# Fitting a minibinder to a Sporomusa DUF4376 protein

A tyrosine sits on one β-strand of the DUF4376 domain-containing protein from Sporomusa, flanked by a phenylalanine and a serine, with loops and a helix nearby. That protein was the target for a helical minibinder of 93 residues.

Target sequence: MVKYLAHYNADTGTIQGFYSSGLHRDIPSPTLEITAEQHADYFARGQNHRVIDGVWTYVEPEGPTLDERKNNLRAAINVERDRREQGGFVYAGKQFDSDATSVIRINAAVNTAVSAILAETEFAVNWTAADNTTVPLDAQGLLGLSAALAQHSNTQHVRARDLKEQLEEAETAEELVEVETLLEEWKAEA

Starting binder: SSSEEEEEEIEELIELIRFGILDVEFQLRKGRASSLARIEETLEAIRDLLRQLRESGGDEEEYRELLREYRRLRRRYEVLRARIRRRRRRRRQ

This is the structural model for those sequences.
């Protein structure tokens, strides 16, 4: 009768190869006799079986390590920070854009407003809000817009830093779930 | 009956060929120089079993399928062997 054999590492139980008396002459030790169905199942289930105490055993593949989960979560926190930073802000009861182009335009306008103040000349601009309405701003109004943008950006960076500090201190899966929960709550905020 | 015994022997032969095919695929994915002798041994055994299967009068389509798999694995083995021999020659020079 032809036998199917799994050769395994005696210390770890990991499968090193498969042999059969119908195919191979020299069969290394140790081995465990298996069925053709067990052999096929090994490949069908991701090659995760081990021999443990002489028993053909399926071992669930490990999920990401704690460190891998931390790395993924750190990146997700940064993505949410950037999304919120670039997602607009409120000034004087109106929503304004804070994408990279809008930030450049605000900074350029600040330079002009400061020059006008120093030269004691008039400055006025009609700034387009996120709803496409215009908001008339003098030099002080534009400086206020710029200050609100800076506060908005700082808020997002402080929130992300606080989450990342808690993340770096996490030593257990339960502590990581707490950080994941806080991130999901942040994502759900208006 | 002898007809049932012949069918059982054909089925066992097919099972053993498929076992060998999976073993060769496993070893080829590792691609190690230490696996070459094992792969060759298994391929030669599969060839002999395929000859026996053809002579047994089993299902012709199943025989052709297994032969195609064997030929595919043989080609992969020859590529691997050639690659390993080139690496060894470079080290010796």

Every structure and outcome here reflects how a prediction model saw the interface, and none came from a lab. At each step a script made replacements in the reference, the best binder up to that point.

## Step 1: Glu15Tyr + Phe19Arg

Both replacements fell in the binder's first helix. The starting design had no reliable placement on the target, so neither old residue had known partners. Predicted affinity for the variant went down. It too lacked a settled position, leaving no contacts to explain the drop.

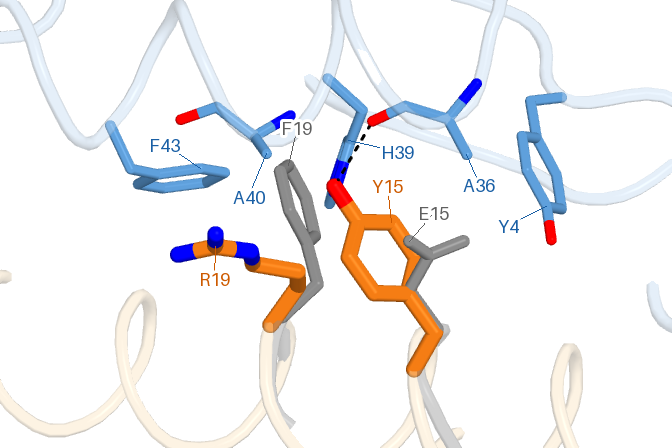
Glu15Tyr + Phe19Arg near target Tyr4, His39 and Phe43, with the old binder overlaid on the new pose, old side chains in gray, new ones in orange and target residues in blue. Throughout, dashed lines are the polar contacts of just the one model drawn; the discussion ignores those that don't recur across predictions.

## Step 2: Gly20Phe + Arg29Tyr

Two aromatic rings went into the first helix, at positions with no established contacts. The substitutions reduced predicted affinity for the target. The binder's placement stayed uncertain, and so did the cause.

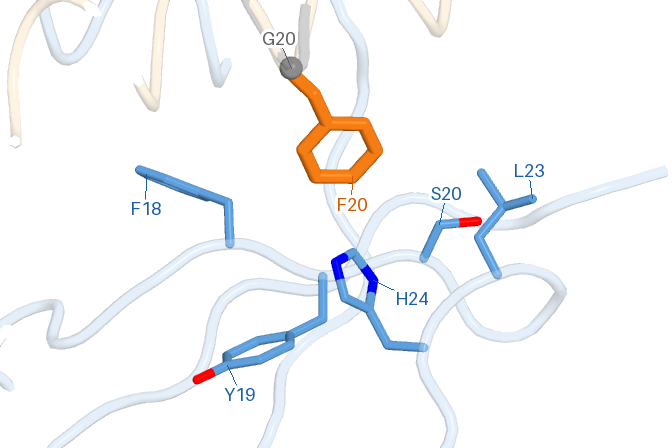
Gly20Phe near target Phe18, Tyr19, Ser20 and His24, with the old binder overlaid on the new pose.

## Step 3: Glu15Asp + Phe19Lys + Phe26Met

This step shortened an acid and removed two rings from the first helix, all without known partners. The variant's modelled hold on the target was weaker. Again no trustworthy interface emerged, and the starting design remained the reference.

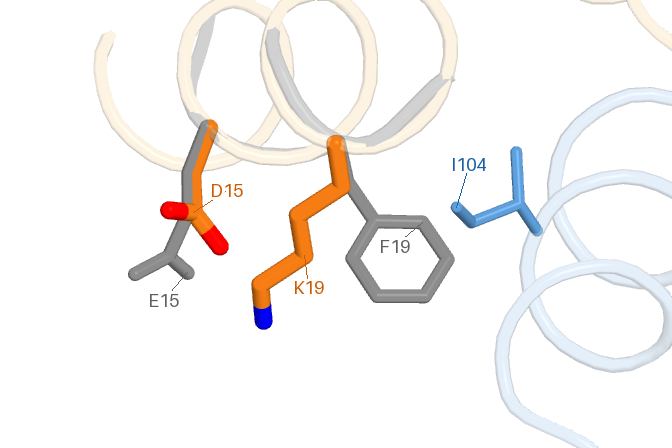
Glu15Asp and Phe19Lys with target Ile104, the old binder overlaid on the new pose.

## Step 4: Asp23Leu + Leu49Lys

The first helix lost a charge and the second gained one, at positions whose contacts were still undefined. The pair was predicted to favor complex formation, and the variant became the reference.

The binder now had a credible pose. Its Leu23 rested against target Phe18, while its Lys49 only grazed target Gly22 and Leu23. Leucine probably suited the aromatic ring better than aspartate, which is costly to strip of water, though neither replacement was tested alone.

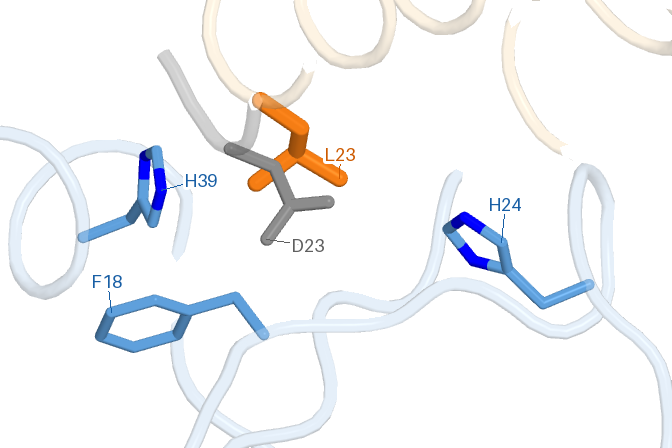
Asp23Leu with target Phe18, His24 and His39.

## Step 5: Arg38Lys + Ala45Gly

In the second helix, binder Arg38 lay against target Tyr19 and hydrogen-bonded to the backbone of target Arg25. Binder Ala45 touched target Leu23. Predicted affinity for the variant fell.

Lys38 stayed against the tyrosine but bonded to the backbone of target Phe18, and Gly45 hardly reached the target leucine. Either the shifted bond or the missing methyl group could have contributed.

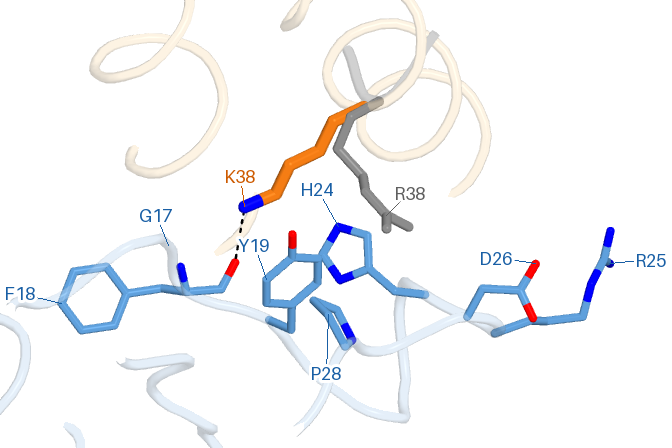
Arg38Lys with target Phe18, Tyr19 and Arg25.

## Step 6: Glu12Lys + Glu41Arg

Binder Glu12 touched target Met1 and Val2, bonding to the methionine's backbone. Binder Glu41 met target His24 and bonded to the backbone of target Arg25. Reversing both charges sharply reduced predicted affinity.

The model could no longer place the binder with confidence. A carboxylate can accept hydrogen bonds from backbone NH groups, whereas lysine and arginine side chains cannot, which may explain the loss.

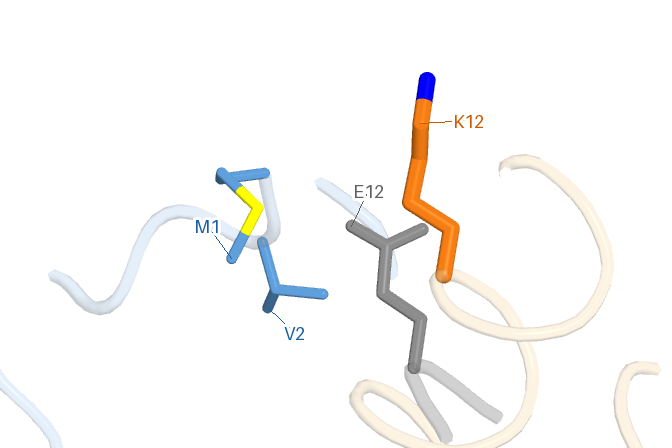
Glu12Lys with target Met1 and Val2.

## Step 7: Glu15Gly + Leu16Phe

Binder Glu15 contacted target Val2 and Tyr4, hydrogen-bonding to the latter. Its neighbor Leu16 nestled against target Val2, Gly22 and Leu23. The variant's predicted hold on the target was much weaker.

No dependable pose remained. Glycine removed the side chain that bonded to the tyrosine and may have loosened the helix, while phenylalanine may have been too bulky for its spot.

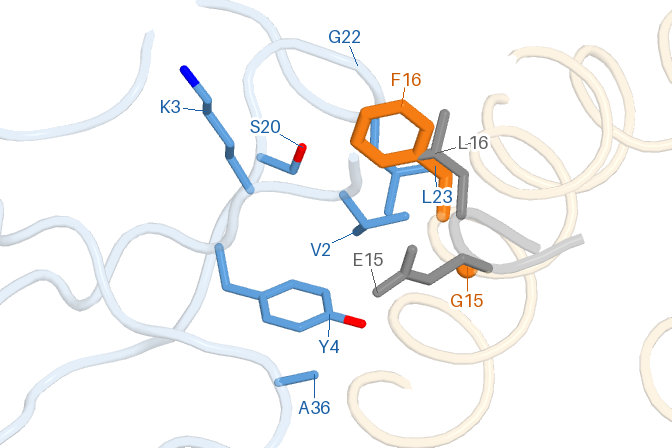
Glu15Gly + Leu16Phe with target Val2, Tyr4, Gly22 and Leu23.

## Step 8: Leu16Glu + Gly20Asn + Ala45Gly

Binder Leu16 lay against target Val2, Gly22 and Leu23. That target leucine was also brushed by binder Gly20 and touched by binder Ala45. The three replacements were predicted to favor complex formation strongly, and all passed into the new reference.

Glu16 contacted target Val2, Tyr4, Ser20 and Gly22. It hydrogen-bonded to Ser20 and the backbone of target Gly22 and Leu23, and its own backbone bonded to Tyr4. Asn20 also bonded to target Ser20 and leaned on target Leu23, which Gly45 scarcely reached. Elsewhere, binder Leu22 picked up target Ala40, and binder Glu15 traded target Val2 for Ala36, coming close to the like charge of target Glu37.

The new polar contacts may have helped seat the helix, but so might removing a glycine from it. No single replacement could be credited.

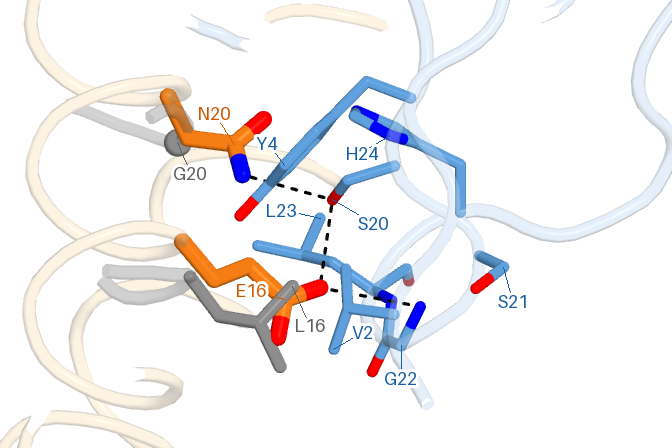
Leu16Glu and Gly20Asn with target Val2, Tyr4, Ser20, Gly22 and Leu23.

## Step 9: Leu22Arg + Phe26Met + Arg38Tyr

Binder Leu22 sat against His39, Ala40 and Phe43 on the target's helix, and binder Phe26 shared Phe43. Binder Arg38 touched target Tyr19 and bonded to the backbone of target Arg25 and Asp26. Predicted affinity for the variant dropped steeply.

The pose became unreliable. Putting a charge on that largely nonpolar patch while removing a neighboring ring was a plausible cause.

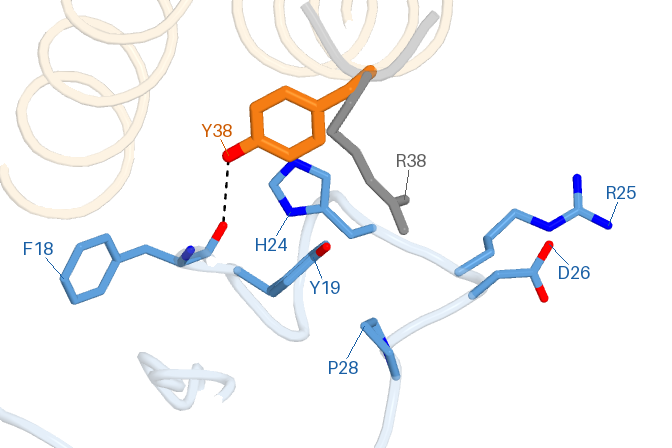
Arg38Tyr with target Phe18, Tyr19, His24, Arg25 and Asp26.

## Step 10: Glu12Leu + Glu15Ser + Leu23Ala

Binder Glu12 bonded to the backbone of target Val2, and binder Glu15 bonded to target Tyr4 while touching Ala36. Binder Leu23 contacted target Phe18 and His39. The substitutions greatly reduced computed affinity.

The binder again had no firm placement. Three points of contact along one helix had changed together, so their shares of the loss could not be separated.

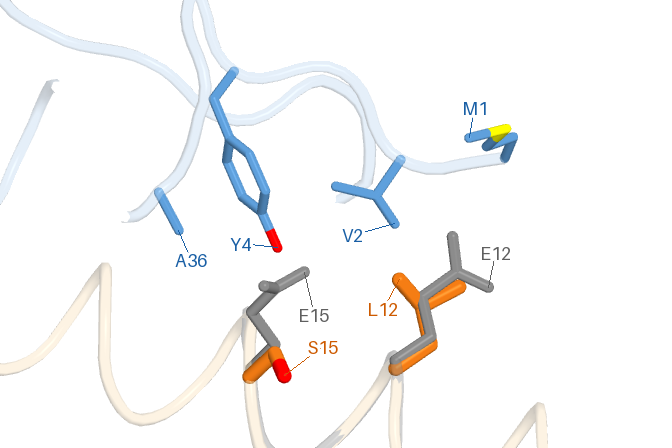
Glu12Leu and Glu15Ser with target Met1, Val2, Tyr4 and Ala36, the variant overlaid on the earlier design's pose.

## Step 11: Glu16Leu + Lys49Leu

Binder Glu16 made hydrogen bonds to target Tyr4, Ser20, Gly22 and Leu23, and binder Lys49 bonded to the backbone of target Gly22. With leucine at both positions, the modelled hold on the target was far weaker.

Leu16 kept only its contacts with target Val2 and Tyr4, and Leu49 just skimmed target Leu23. Binder Phe26 gained target Gln47. Losing both sets of bonds to the loop at once may have been too much for this particular reference.

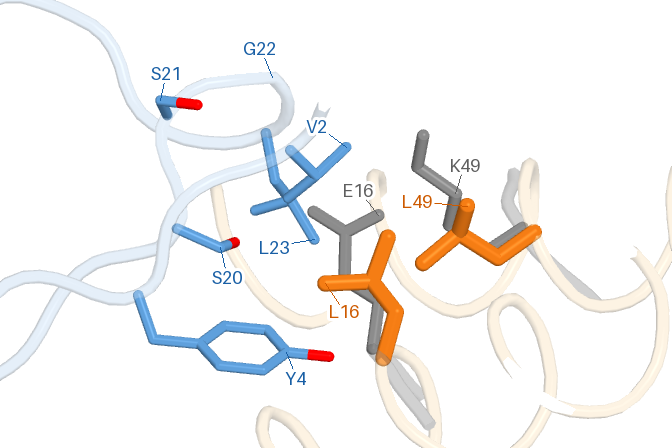
Glu16Leu + Lys49Leu with target Val2, Tyr4, Ser20, Gly22 and Leu23.

## Step 12: Leu22Met + Arg38Glu

Binder Leu22 covered target His39, Ala40 and Phe43, while binder Arg38 reached past target Tyr19 to the backbone of Arg25 and Asp26. The pair was predicted to disfavor complex formation strongly.

Met22 kept all the leucine's partners. Glu38 bonded to target Tyr19 but lost the loop backbone, and binder Glu15 and Glu41 lost their bonds to target Tyr4 and Arg25, respectively. An acid may have fitted poorly so near binder Glu41 and target Asp26, although the methionine could not be cleared.

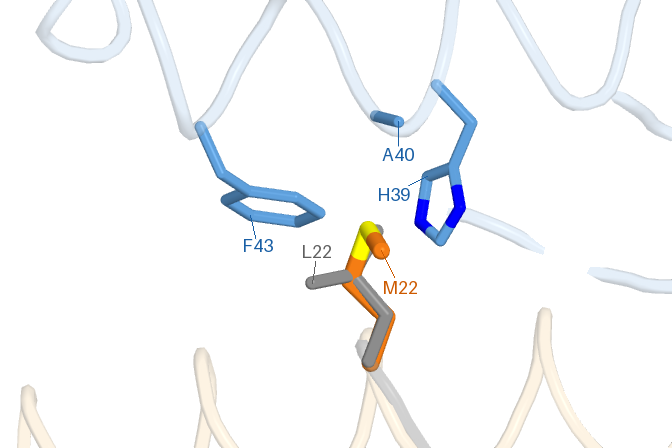
Leu22Met with target His39, Ala40 and Phe43, the old binder overlaid on the new pose.

## Step 13: Leu23Ser + Arg38Tyr

Binder Leu23 touched target Phe18 and His39, and binder Arg38 still bridged target Tyr19 and the nearby loop. Predicted affinity for the variant went up, making it the reference.

Ser23 hydrogen-bonded to target His39. Tyr38 lay against target Tyr19 and His24 and bonded to the backbone of target Phe18. Binder Phe26 gained target Gly17, Phe18 and Tyr42, while binder Glu16 lost some hydrogen bonds and binder Leu22 left target Ala40.

The smaller serine may have let Phe26 settle into the aromatic patch. Since Arg38Tyr also appeared in step 9, that earlier loss more likely involved binder position 22 or 26.

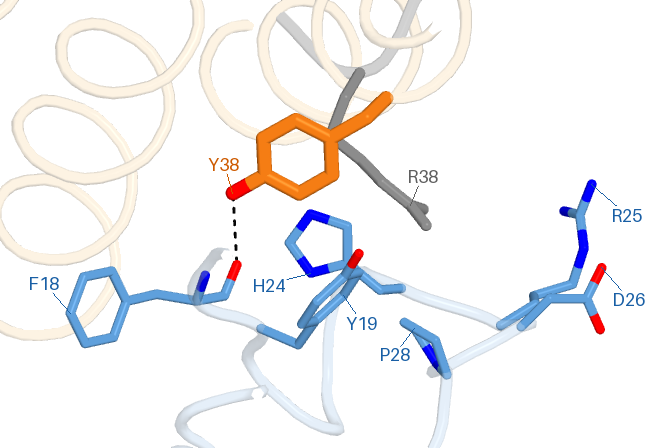
Arg38Tyr with target Phe18, Tyr19, His24 and Arg25.

## Step 14: Asn20Leu + Tyr38Arg

Binder Asn20 bonded to target Ser20 and touched target Leu23. Binder Tyr38 engaged target Phe18, Tyr19 and His24. The substitutions were roughly neutral for predicted affinity, and the reference stood.

Leu20 kept the leucine contact without the hydrogen bond, and Arg38 recovered its bonds to the backbone of target Arg25 and Asp26. Unless the effects cancelled, both positions had some latitude, hinting that Leu23Ser mattered more in step 13.

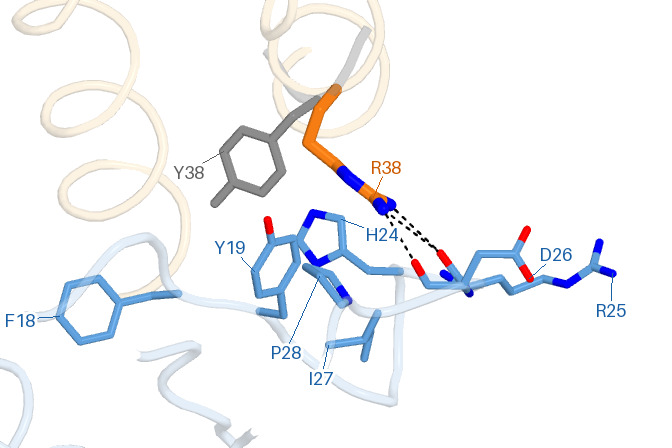
Tyr38Arg with target Phe18, Tyr19, His24, Arg25 and Asp26.

## Step 15: Lys30Arg + Lys49Leu

Binder Lys30 bonded to the backbone of target Gln16, while binder Lys49 by now only grazed target Gly22. The variant's predicted hold was essentially unchanged, and it was not kept.

Arg30 made the same backbone bond, as might be expected of another long donor. Leu49 hardly met target Leu23, so this position probably contributed little here.

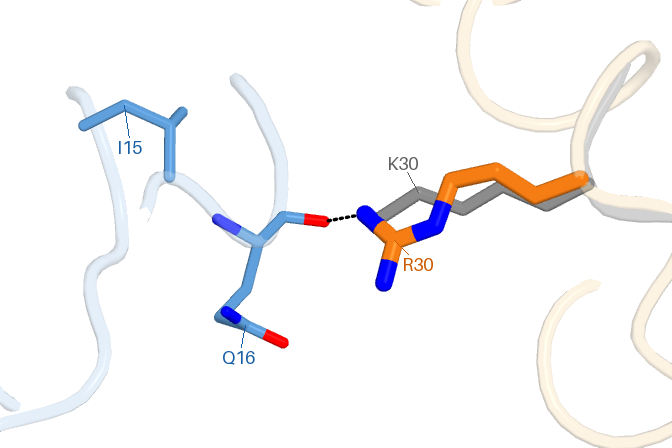
Lys30Arg with target Ile15 and Gln16.

## Step 16: Leu13Ala + Glu16Leu + Arg71Glu

Binder Leu13, in the first helix, and Arg71, in the third, had no persistent target contacts. Binder Glu16 touched target Val2, Tyr4 and Ser20, bonding to the serine. The replacements left predicted complex formation about the same, so the reference stayed.

Leu16 only brushed those three residues, and binder Asn20 lost target Leu23. The contrast with step 11 suggested that Glu16 mattered less once its loop bonds were gone and binder Phe26 was more fully engaged, though the accompanying replacements also differed.

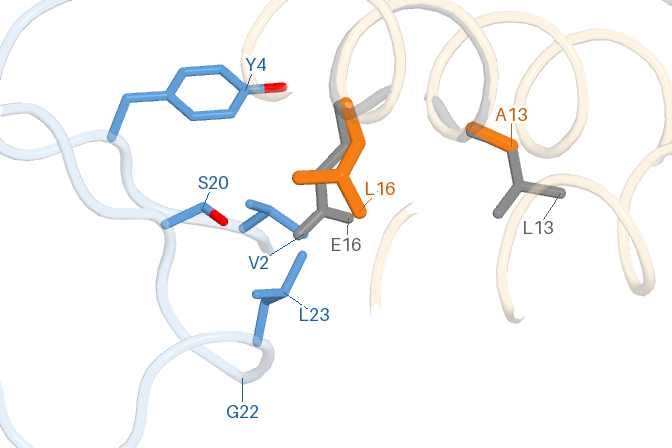
Leu13Ala and Glu16Leu with target Val2, Tyr4, Ser20, Gly22 and Leu23.

## What this target wants

The best design came from step 13. It differed from the start by Leu16Glu + Gly20Asn + Asp23Ser + Arg38Tyr + Ala45Gly + Leu49Lys, and had a confidently modelled interface and far better predicted binding.

Final binder: SSSEEEEEEIEELIEEIRFNILSVEFQLRKGRASSLAYIEETLEGIRDKLRQLRESGGDEEEYRELLREYRRLRRRYEVLRARIRRRRRRRRQ

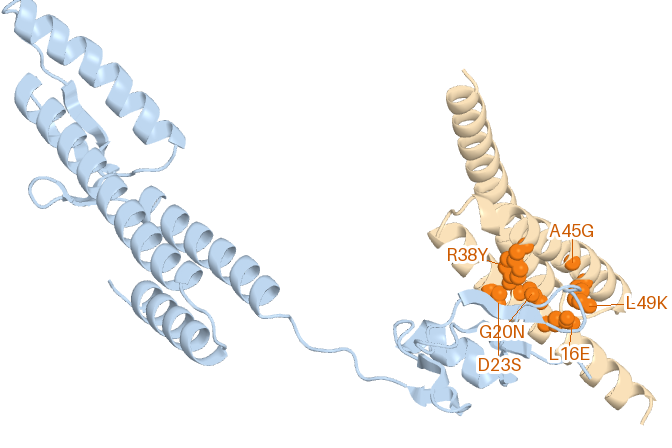
The final complex, with the target in pale blue, the binder in pale orange and side chains that differ from the start as orange spheres.

The predictions favored a nonpolar center on the binder's first helix. Phe19 contacted target Tyr4, Phe18, Tyr19, Ser20 and His39; Leu22 met target His39 and Phe43; and Phe26 spanned target Gly17, Phe18, Tyr42, Phe43 and Gln47. Among them, a small polar residue at binder position 23 suited target His39.

Around that center, the predictions favored hydrogen bonds: binder Glu15 to target Tyr4, binder Gln27 and Lys30 to the backbone of target Gln16, binder Glu41 to the backbone of target Arg25, and binder Thr42 to target His24. Binder position 38 accepted tyrosine or arginine, each able to lie against target Tyr19 and donate a bond to the target backbone. Binder positions 16, 20 and 49 tolerated leucine in the final setting, and position 30 tolerated arginine.

The predictions disfavored variants that put a charge at binder position 19 or 22, removed the ring at 26, placed lysine or glutamate at 38, or replaced the glutamates at 12, 15 or 41. Each of those changes came with others, so they are cautions about combinations more than rules for single residues.